The target was the H15 domain of histone H1 from Dictyostelium discoideum: NHPTYQVMISTAIAHYKDRTGSSQPAIIKYIEANYNVAPDTFKTQLKLALKRLVAKGTLTMVKASYKLSE

The starting binder was an antibody Fv: VH: EVQLVQSGAEVKKPGESLKISCKGSGYKFSYHPVGWVRQMPGKGLEWMGYITPKHSYTRYSEKFKVQVTISADKSISTAYLQWSSLKASDTAMYYCARPHSGASSMHVYGVWGQGTLVTVSS VL: DIVMTQTPLSLSVTPGQPASISCRSSQSLLNKYGINQLHWYLQKPGQSPQLLIYEASNRFSGVPDRFSGSGSGTDFTLKISRVEAEDVGVYYCMQSLQVPPTFGQGTKVEIK

Numbering is sequential along each chain. Binder residues are marked heavy or light, and all others belong to the target. Structures and binding outcomes alike came from computer prediction, and none was measured in the lab.

The site lay mainly on two helical stretches. Heavy CDR-H1 and CDR-H2 covered the first, around V7, T11 and A14, and reached P3 and L68 nearby. CDR-H3 spanned from H15 to the second stretch, meeting Y30, N34 and the loop residue Y35. Light CDR-L1 lay against K29 and E32.

## Variant 1

After heavy S105->G in CDR-H3, the binder was predicted to hold the target about as tightly as the starting design did. Serine had only grazed N34, and glycine grazed H15 and N34, so there was apparently little side-chain interaction to lose. The swap was not kept.

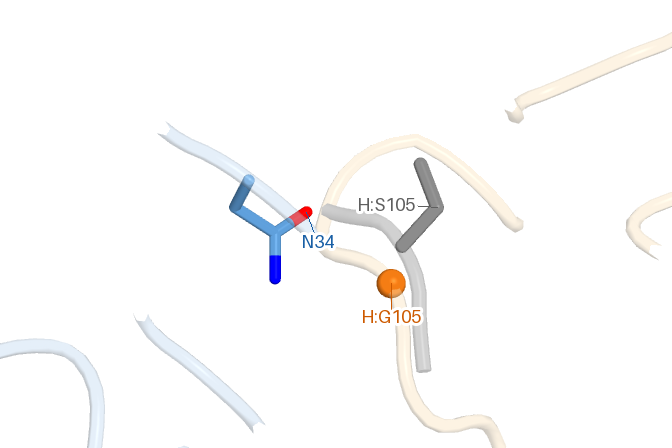
Heavy S105->G beside target N34, with the old side chain gray, the new one orange and the target blue. In every panel, a dashed line is a polar contact in that particular model; the description keeps to bonds found in a majority of the models.

## Variant 2

With heavy K54->M in CDR-H2 and heavy M106->I in CDR-H3, predicted binding worsened sharply. Heavy K54 had made no lasting contact, whereas heavy M106 had rested against Y30, N34 and Y35. The variant could not be placed reliably on the target. The old contacts made the second swap the likelier cause, without proving it.

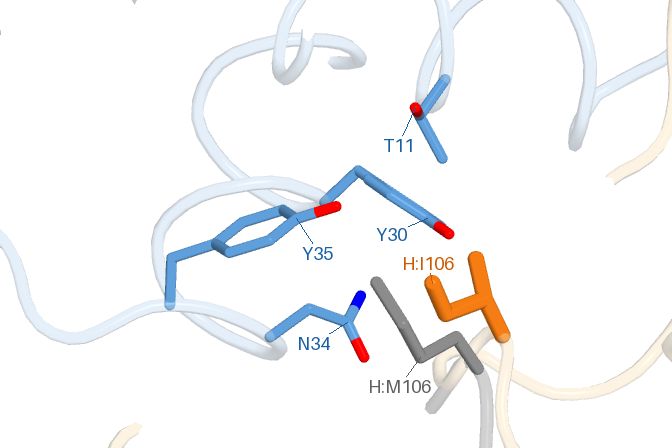
Heavy M106->I with target T11, Y30, N34 and Y35.

## Variant 3

The form with heavy S104->G in CDR-H3 and light K32->F in CDR-L1 was computed to perform on a par with the starting design. Glycine kept the backbone hydrogen bond to N34, which needed no side chain. Phenylalanine still lay against E32 but could not replace the lysine's salt bridge. Neither swap was carried forward.

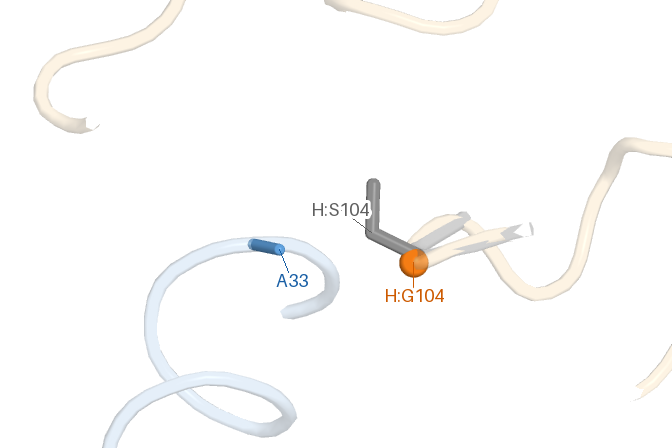
Heavy S104->G with target A33.

## Variant 4

After heavy Y57->L in CDR-H2, the binder was expected to grip more loosely than the starting design. Tyrosine had covered P3 and V7, while the smaller leucine reached only P3. The broad ring may have suited this surface better, although the V7 contact was a doubtful explanation, since variant 1 had also lost it at no cost.

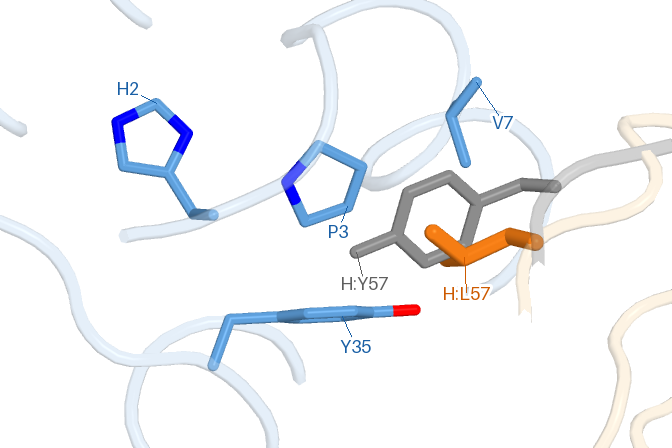
Heavy Y57->L with target H2, P3, V7 and Y35.

## Variant 5

With heavy S105->Q and light K32->A, modelled binding worsened. Glutamine replaced a faint contact with a hydrogen bond to the backbone of A33, but alanine gave up both the packing and the salt bridge at E32. Heavy M106 also slipped off Y30. These losses plausibly outweighed new hydrogen bonds here and elsewhere, though neither swap could be singled out.

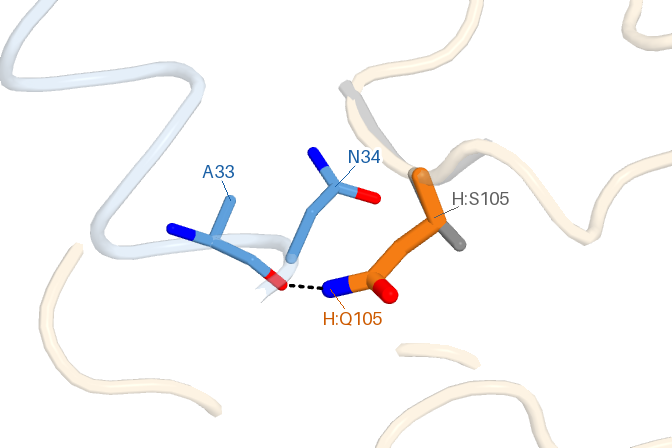
Heavy S105->Q with target A33 and N34.

## Variant 6

The form with light K32->F alone was predicted to perform worse than the starting design. The salt bridge to E32 vanished, and the ring found no stable contact, suggesting that this acidic spot preferred a positive partner. The same swap had cost nothing overall in variant 3, so heavy S104->G may have compensated there.

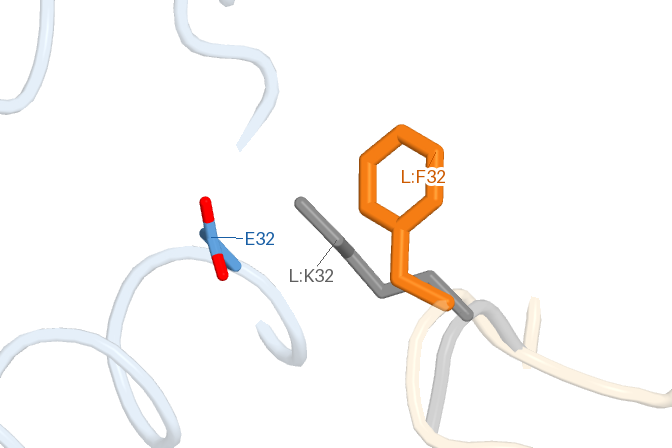
Light K32->F with target E32.

## Variant 7

After heavy M106->L, the modelled binder held on far more loosely than the starting design. Leucine kept the contacts with Y30 and N34, including the backbone hydrogen bond, but lost Y35. Although the two side chains are similar in size and both hydrophobic, methionine is longer and unbranched, which probably let it fit against both tyrosines.

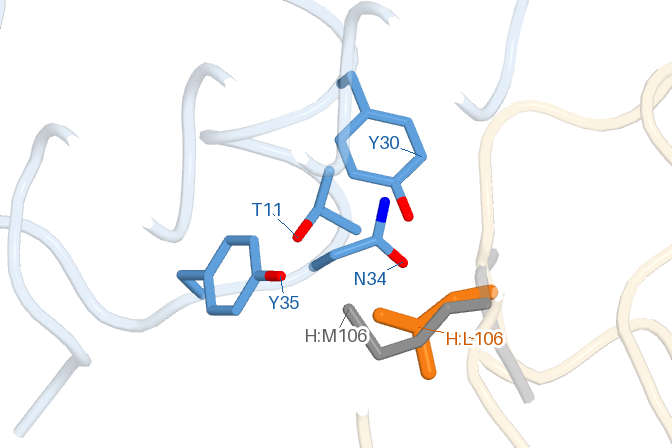
Heavy M106->L with target T11, Y30, N34 and Y35.

## Variant 8

With heavy H32->S in CDR-H1 and heavy S101->L in CDR-H3, computed binding declined. The small serine lost the histidine's contact with A14. Leucine kept the backbone hydrogen bond to H15 and added packing against H15 and D18. Elsewhere, new polar contacts formed with E70, but heavy K28 approached the like-charged K17. That repulsion or the gap at A14 could have outweighed the gains.

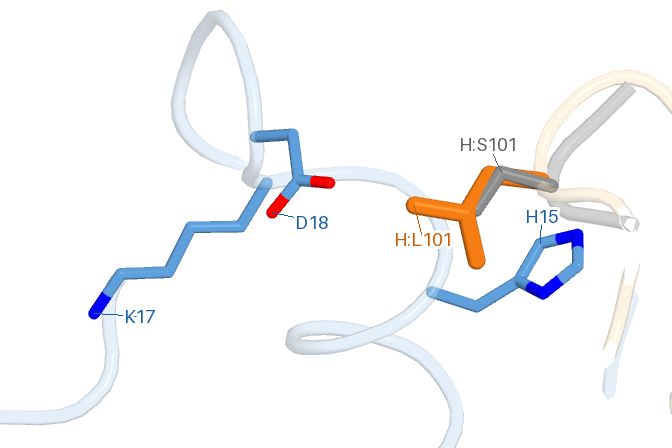
Heavy S101->L with target H15, K17 and D18.

## Variant 9

The form with heavy Y31->I and heavy H32->F, both in CDR-H1, was predicted to fare worse than the starting design. Isoleucine retained A14 but lost L68. Phenylalanine merely brushed A14, H15 and D18, where histidine had sat against A14. Heavy P33 also left T11, suggesting that the pair had unsettled the loop's fit on the helix.

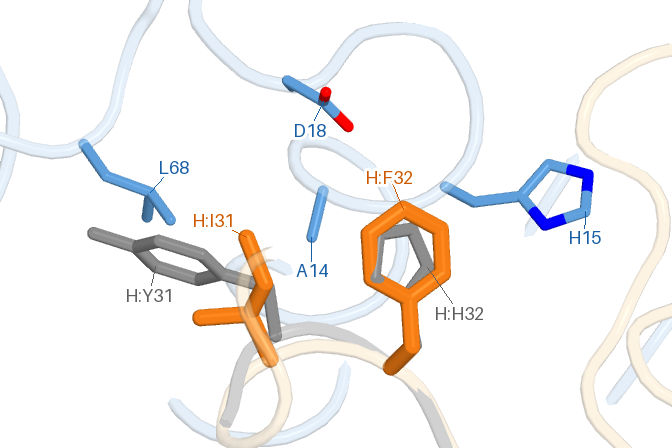
Heavy Y31->I and heavy H32->F with target A14, H15, D18 and L68.

## Variant 10

After heavy A103->Q and heavy M106->I, both in CDR-H3, the predicted hold was far looser than that of the starting design. The original residues had made backbone hydrogen bonds to H15 and N34, but no trustworthy complex emerged to show what replaced them. Suspicion fell on the isoleucine, which this variant shared with variant 2.

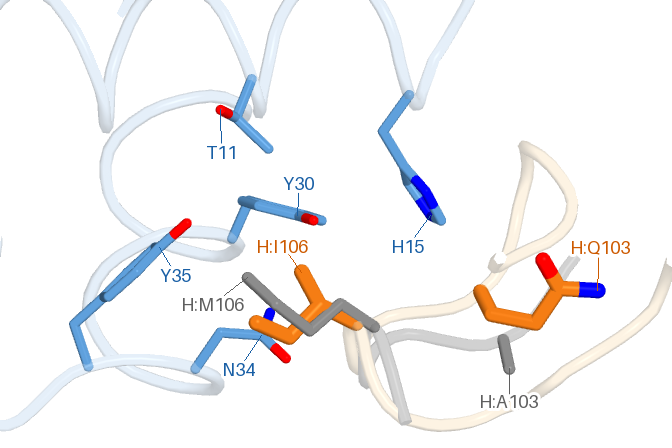
Heavy M106->I and heavy A103->Q with target T11, H15, Y30, N34 and Y35.

## Variant 11

With heavy H55->F in CDR-H2 and heavy A103->S in CDR-H3, predicted binding improved. Histidine had lain against Q6 and V7, and phenylalanine settled against V7 and S10, while heavy Y31 also gained S10. Serine preserved the backbone hydrogen bond to H15. A less polar ring may have suited the surface around V7, but neither swap was tested alone. Both were kept in the new best design so far.

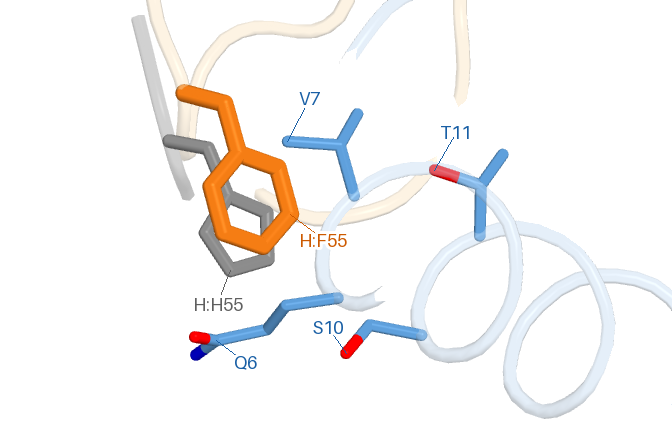
Heavy H55->F with target Q6, V7, S10 and T11.

## Variant 12

The heavy S101->L form was computed to perform slightly better than the best design so far. In that design, serine only skimmed H15 and Y16. Leucine made a backbone hydrogen bond to H15 and nestled against H15 and K17, probably burying a little more surface. The swap was kept. Its result also hinted that heavy H32->S had been the liability in variant 8, though the background differed.

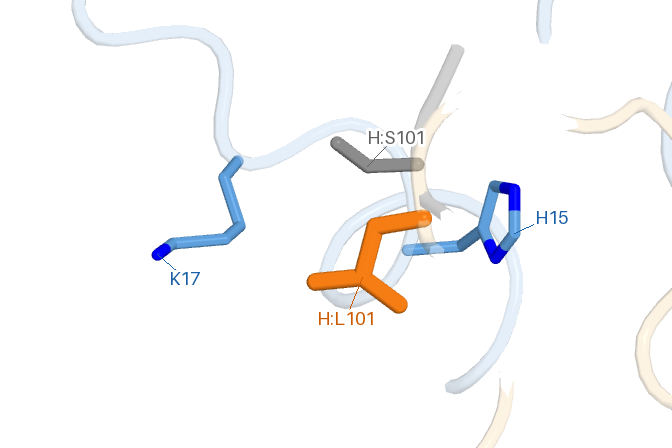
Heavy S101->L with target H15 and K17.

## Variant 13

After heavy M106->I alone, the binder was expected to hold on far more loosely than the best design so far. Like leucine, isoleucine retained Y30 and N34 but lost Y35. Contacts with Q6, T11 and A14 on the other helix disappeared too. Both branched replacements thus pointed to a need for methionine's slender reach, perhaps to seat the wider interface.

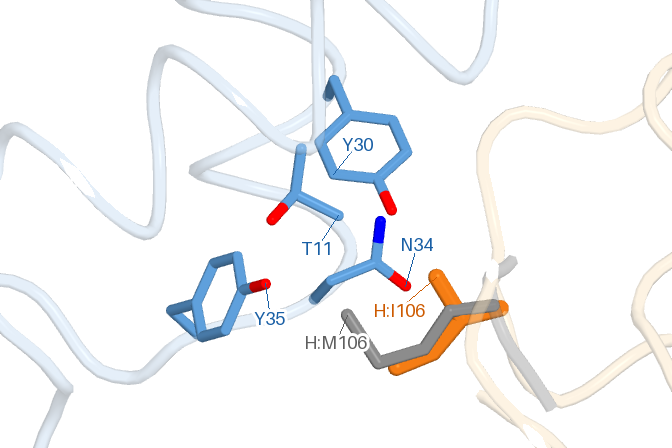
Heavy M106->I with target T11, Y30, N34 and Y35.

## Variant 14

With heavy S104->I, modelled binding improved on the best design so far. Serine had offered only a backbone hydrogen bond to N34, as had glycine in variant 3. Isoleucine kept that bond and added packing against K29, Y30 and A33, apparently covering a nonpolar patch that the small residues had left unused. The swap was carried forward.

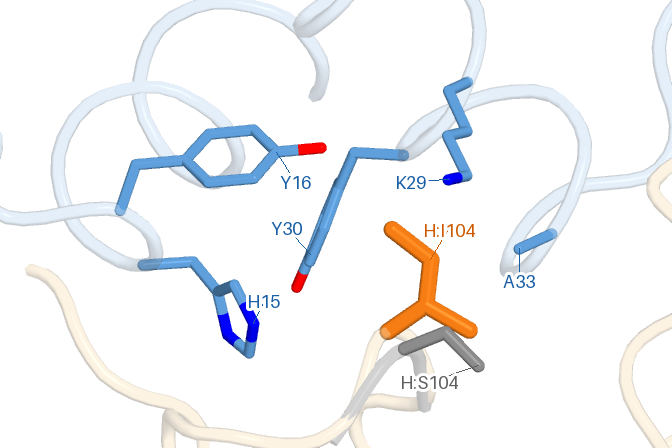
Heavy S104->I with target H15, Y16, K29, Y30 and A33.

## Variant 15

The form with heavy S105->G and light K32->F was predicted to perform worse than the best design so far. Glycine, like serine, made only glancing contact. Phenylalanine leaned on E32 without a salt bridge, and heavy M106 lost Y30. The single swaps in variants 1 and 6 made the missing lysine the more probable cause.

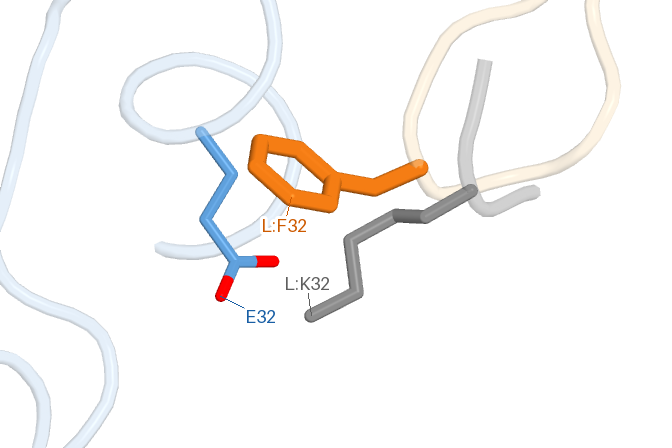
Light K32->F with target E32.

## Variant 16

After heavy Y31->S, the modelled binder held on about as tightly as the best design so far. Tyrosine had covered S10, A14 and L68, whereas serine scarcely reached A14. Heavy Y57 regained V7, and heavy P33 lost T11. The contacts did not explain why removing so much packing cost so little. The tyrosine was retained.

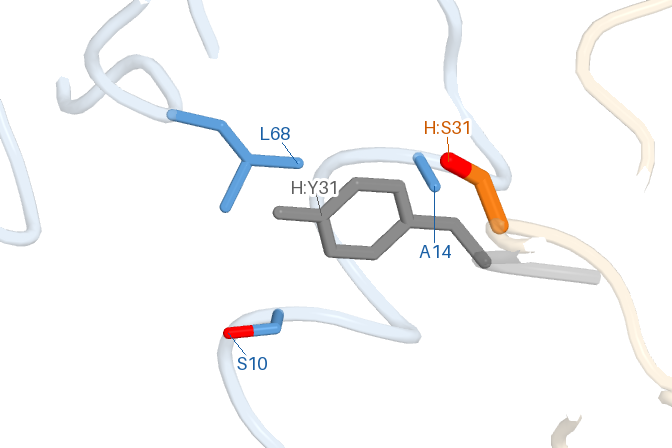
Heavy Y31->S with target S10, A14 and L68.

## Variant 17

With heavy T52->I in CDR-H2 and heavy L101->R in CDR-H3, computed binding held steady. Isoleucine, like threonine, hardly met the target. Arginine kept the backbone hydrogen bond to H15 and bonded to the backbone of Y16, but it lost the packing against H15 and brought positive charge close to K17. Gains and losses may have cancelled, and neither swap was kept.

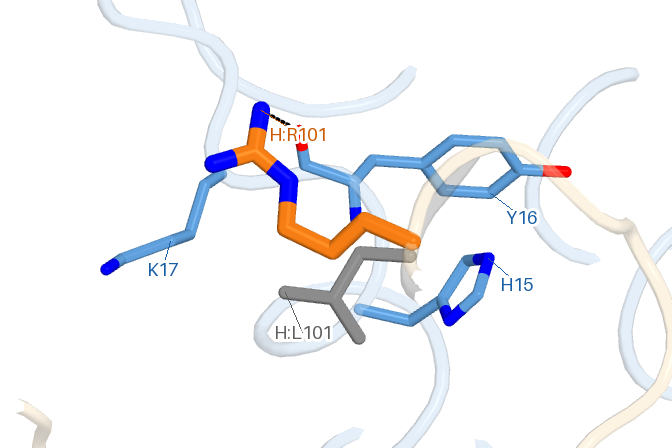
Heavy L101->R with target H15, Y16 and K17.

## Variant 18

The heavy S56->G form was predicted to perform on a par with the best design so far. Neither residue at this CDR-H2 position made a persistent contact with the target, and any added loop flexibility seemed to matter little. The serine stayed.

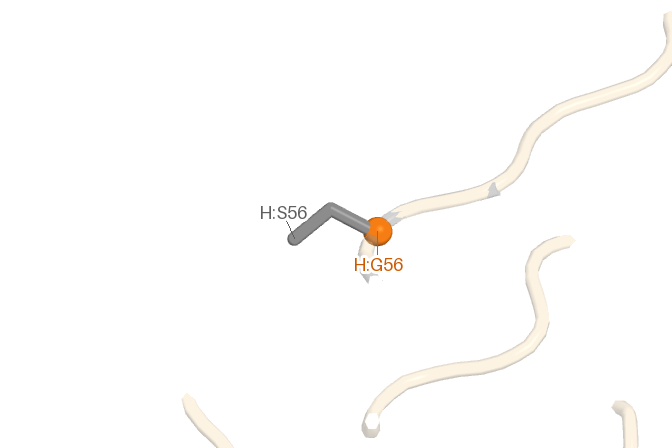
Heavy S56->G, with no target residue close enough to be drawn.

## Variant 19

After heavy S103->Y, the binder was expected to hold on more loosely than the best design so far. The backbone hydrogen bond to H15 survived, but the ring added no packing of its own. Heavy L101 lost its packing against H15 and heavy Y31 left S10, although heavy Y57 regained V7. The extra bulk may have displaced its neighbours, and the swap was dropped.

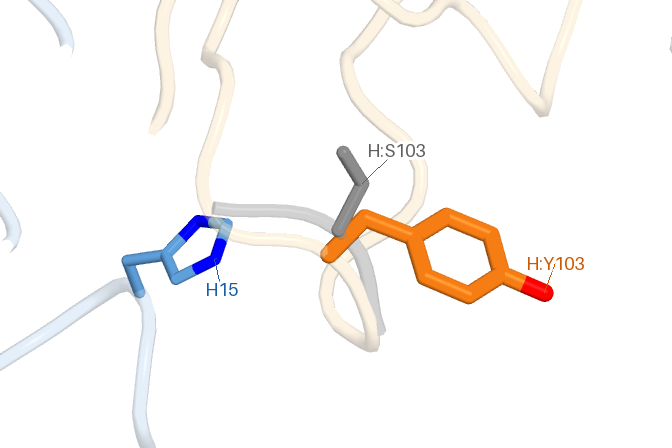
Heavy S103->Y with target H15.

## The final design

The best design overall was variant 14, which carried heavy H55->F, heavy S101->L, heavy A103->S and heavy S104->I. It was predicted to bind far better than the starting design, with a confidently modelled interface.

Its sequence was: VH: EVQLVQSGAEVKKPGESLKISCKGSGYKFSYHPVGWVRQMPGKGLEWMGYITPKFSYTRYSEKFKVQVTISADKSISTAYLQWSSLKASDTAMYYCARPHLGSISMHVYGVWGQGTLVTVSS VL: DIVMTQTPLSLSVTPGQPASISCRSSQSLLNKYGINQLHWYLQKPGQSPQLLIYEASNRFSGVPDRFSGSGSGTDFTLKISRVEAEDVGVYYCMQSLQVPPTFGQGTKVEIK

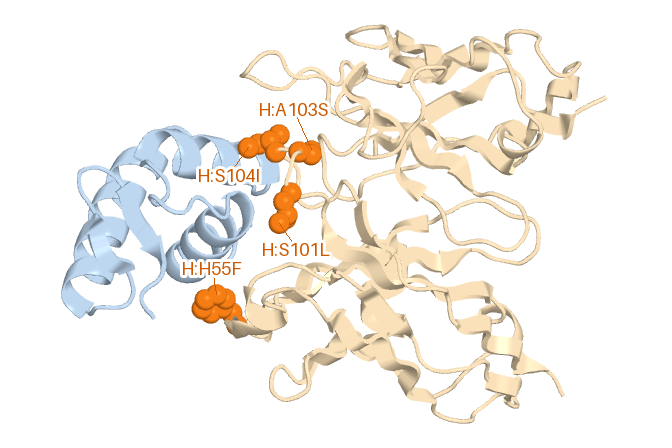
The whole final complex, with the target pale blue, the binder pale orange and the side chains that differ from the start as orange spheres.

## What the target wanted

The predictions favored a CDR-H3 that bonded through its backbone to H15 and N34 and surrounded those bonds with well-fitted nonpolar side chains. Heavy M106, lying against Y30 and Y35, was the most sensitive position tested. Isoleucine at heavy 104 added useful packing against K29, Y30 and A33, and leucine at heavy 101 gave a smaller gain beside H15 and K17.

Around that core, they favored a positive charge at light 32 opposite E32, tyrosine over leucine at heavy 57, and phenylalanine at heavy 55 together with serine at heavy 103. Histidine at heavy 32 seemed worth retaining, although it was replaced only in paired swaps. Heavy 31, 56 and 105 accepted smaller residues with little predicted change.

The changes to avoid, by these predictions, were a branched side chain in place of heavy M106 above all, then removal of the charge facing E32 and a bulky ring at heavy 103. Hydrophobic side chains appeared to help only where their shape matched the target's surface.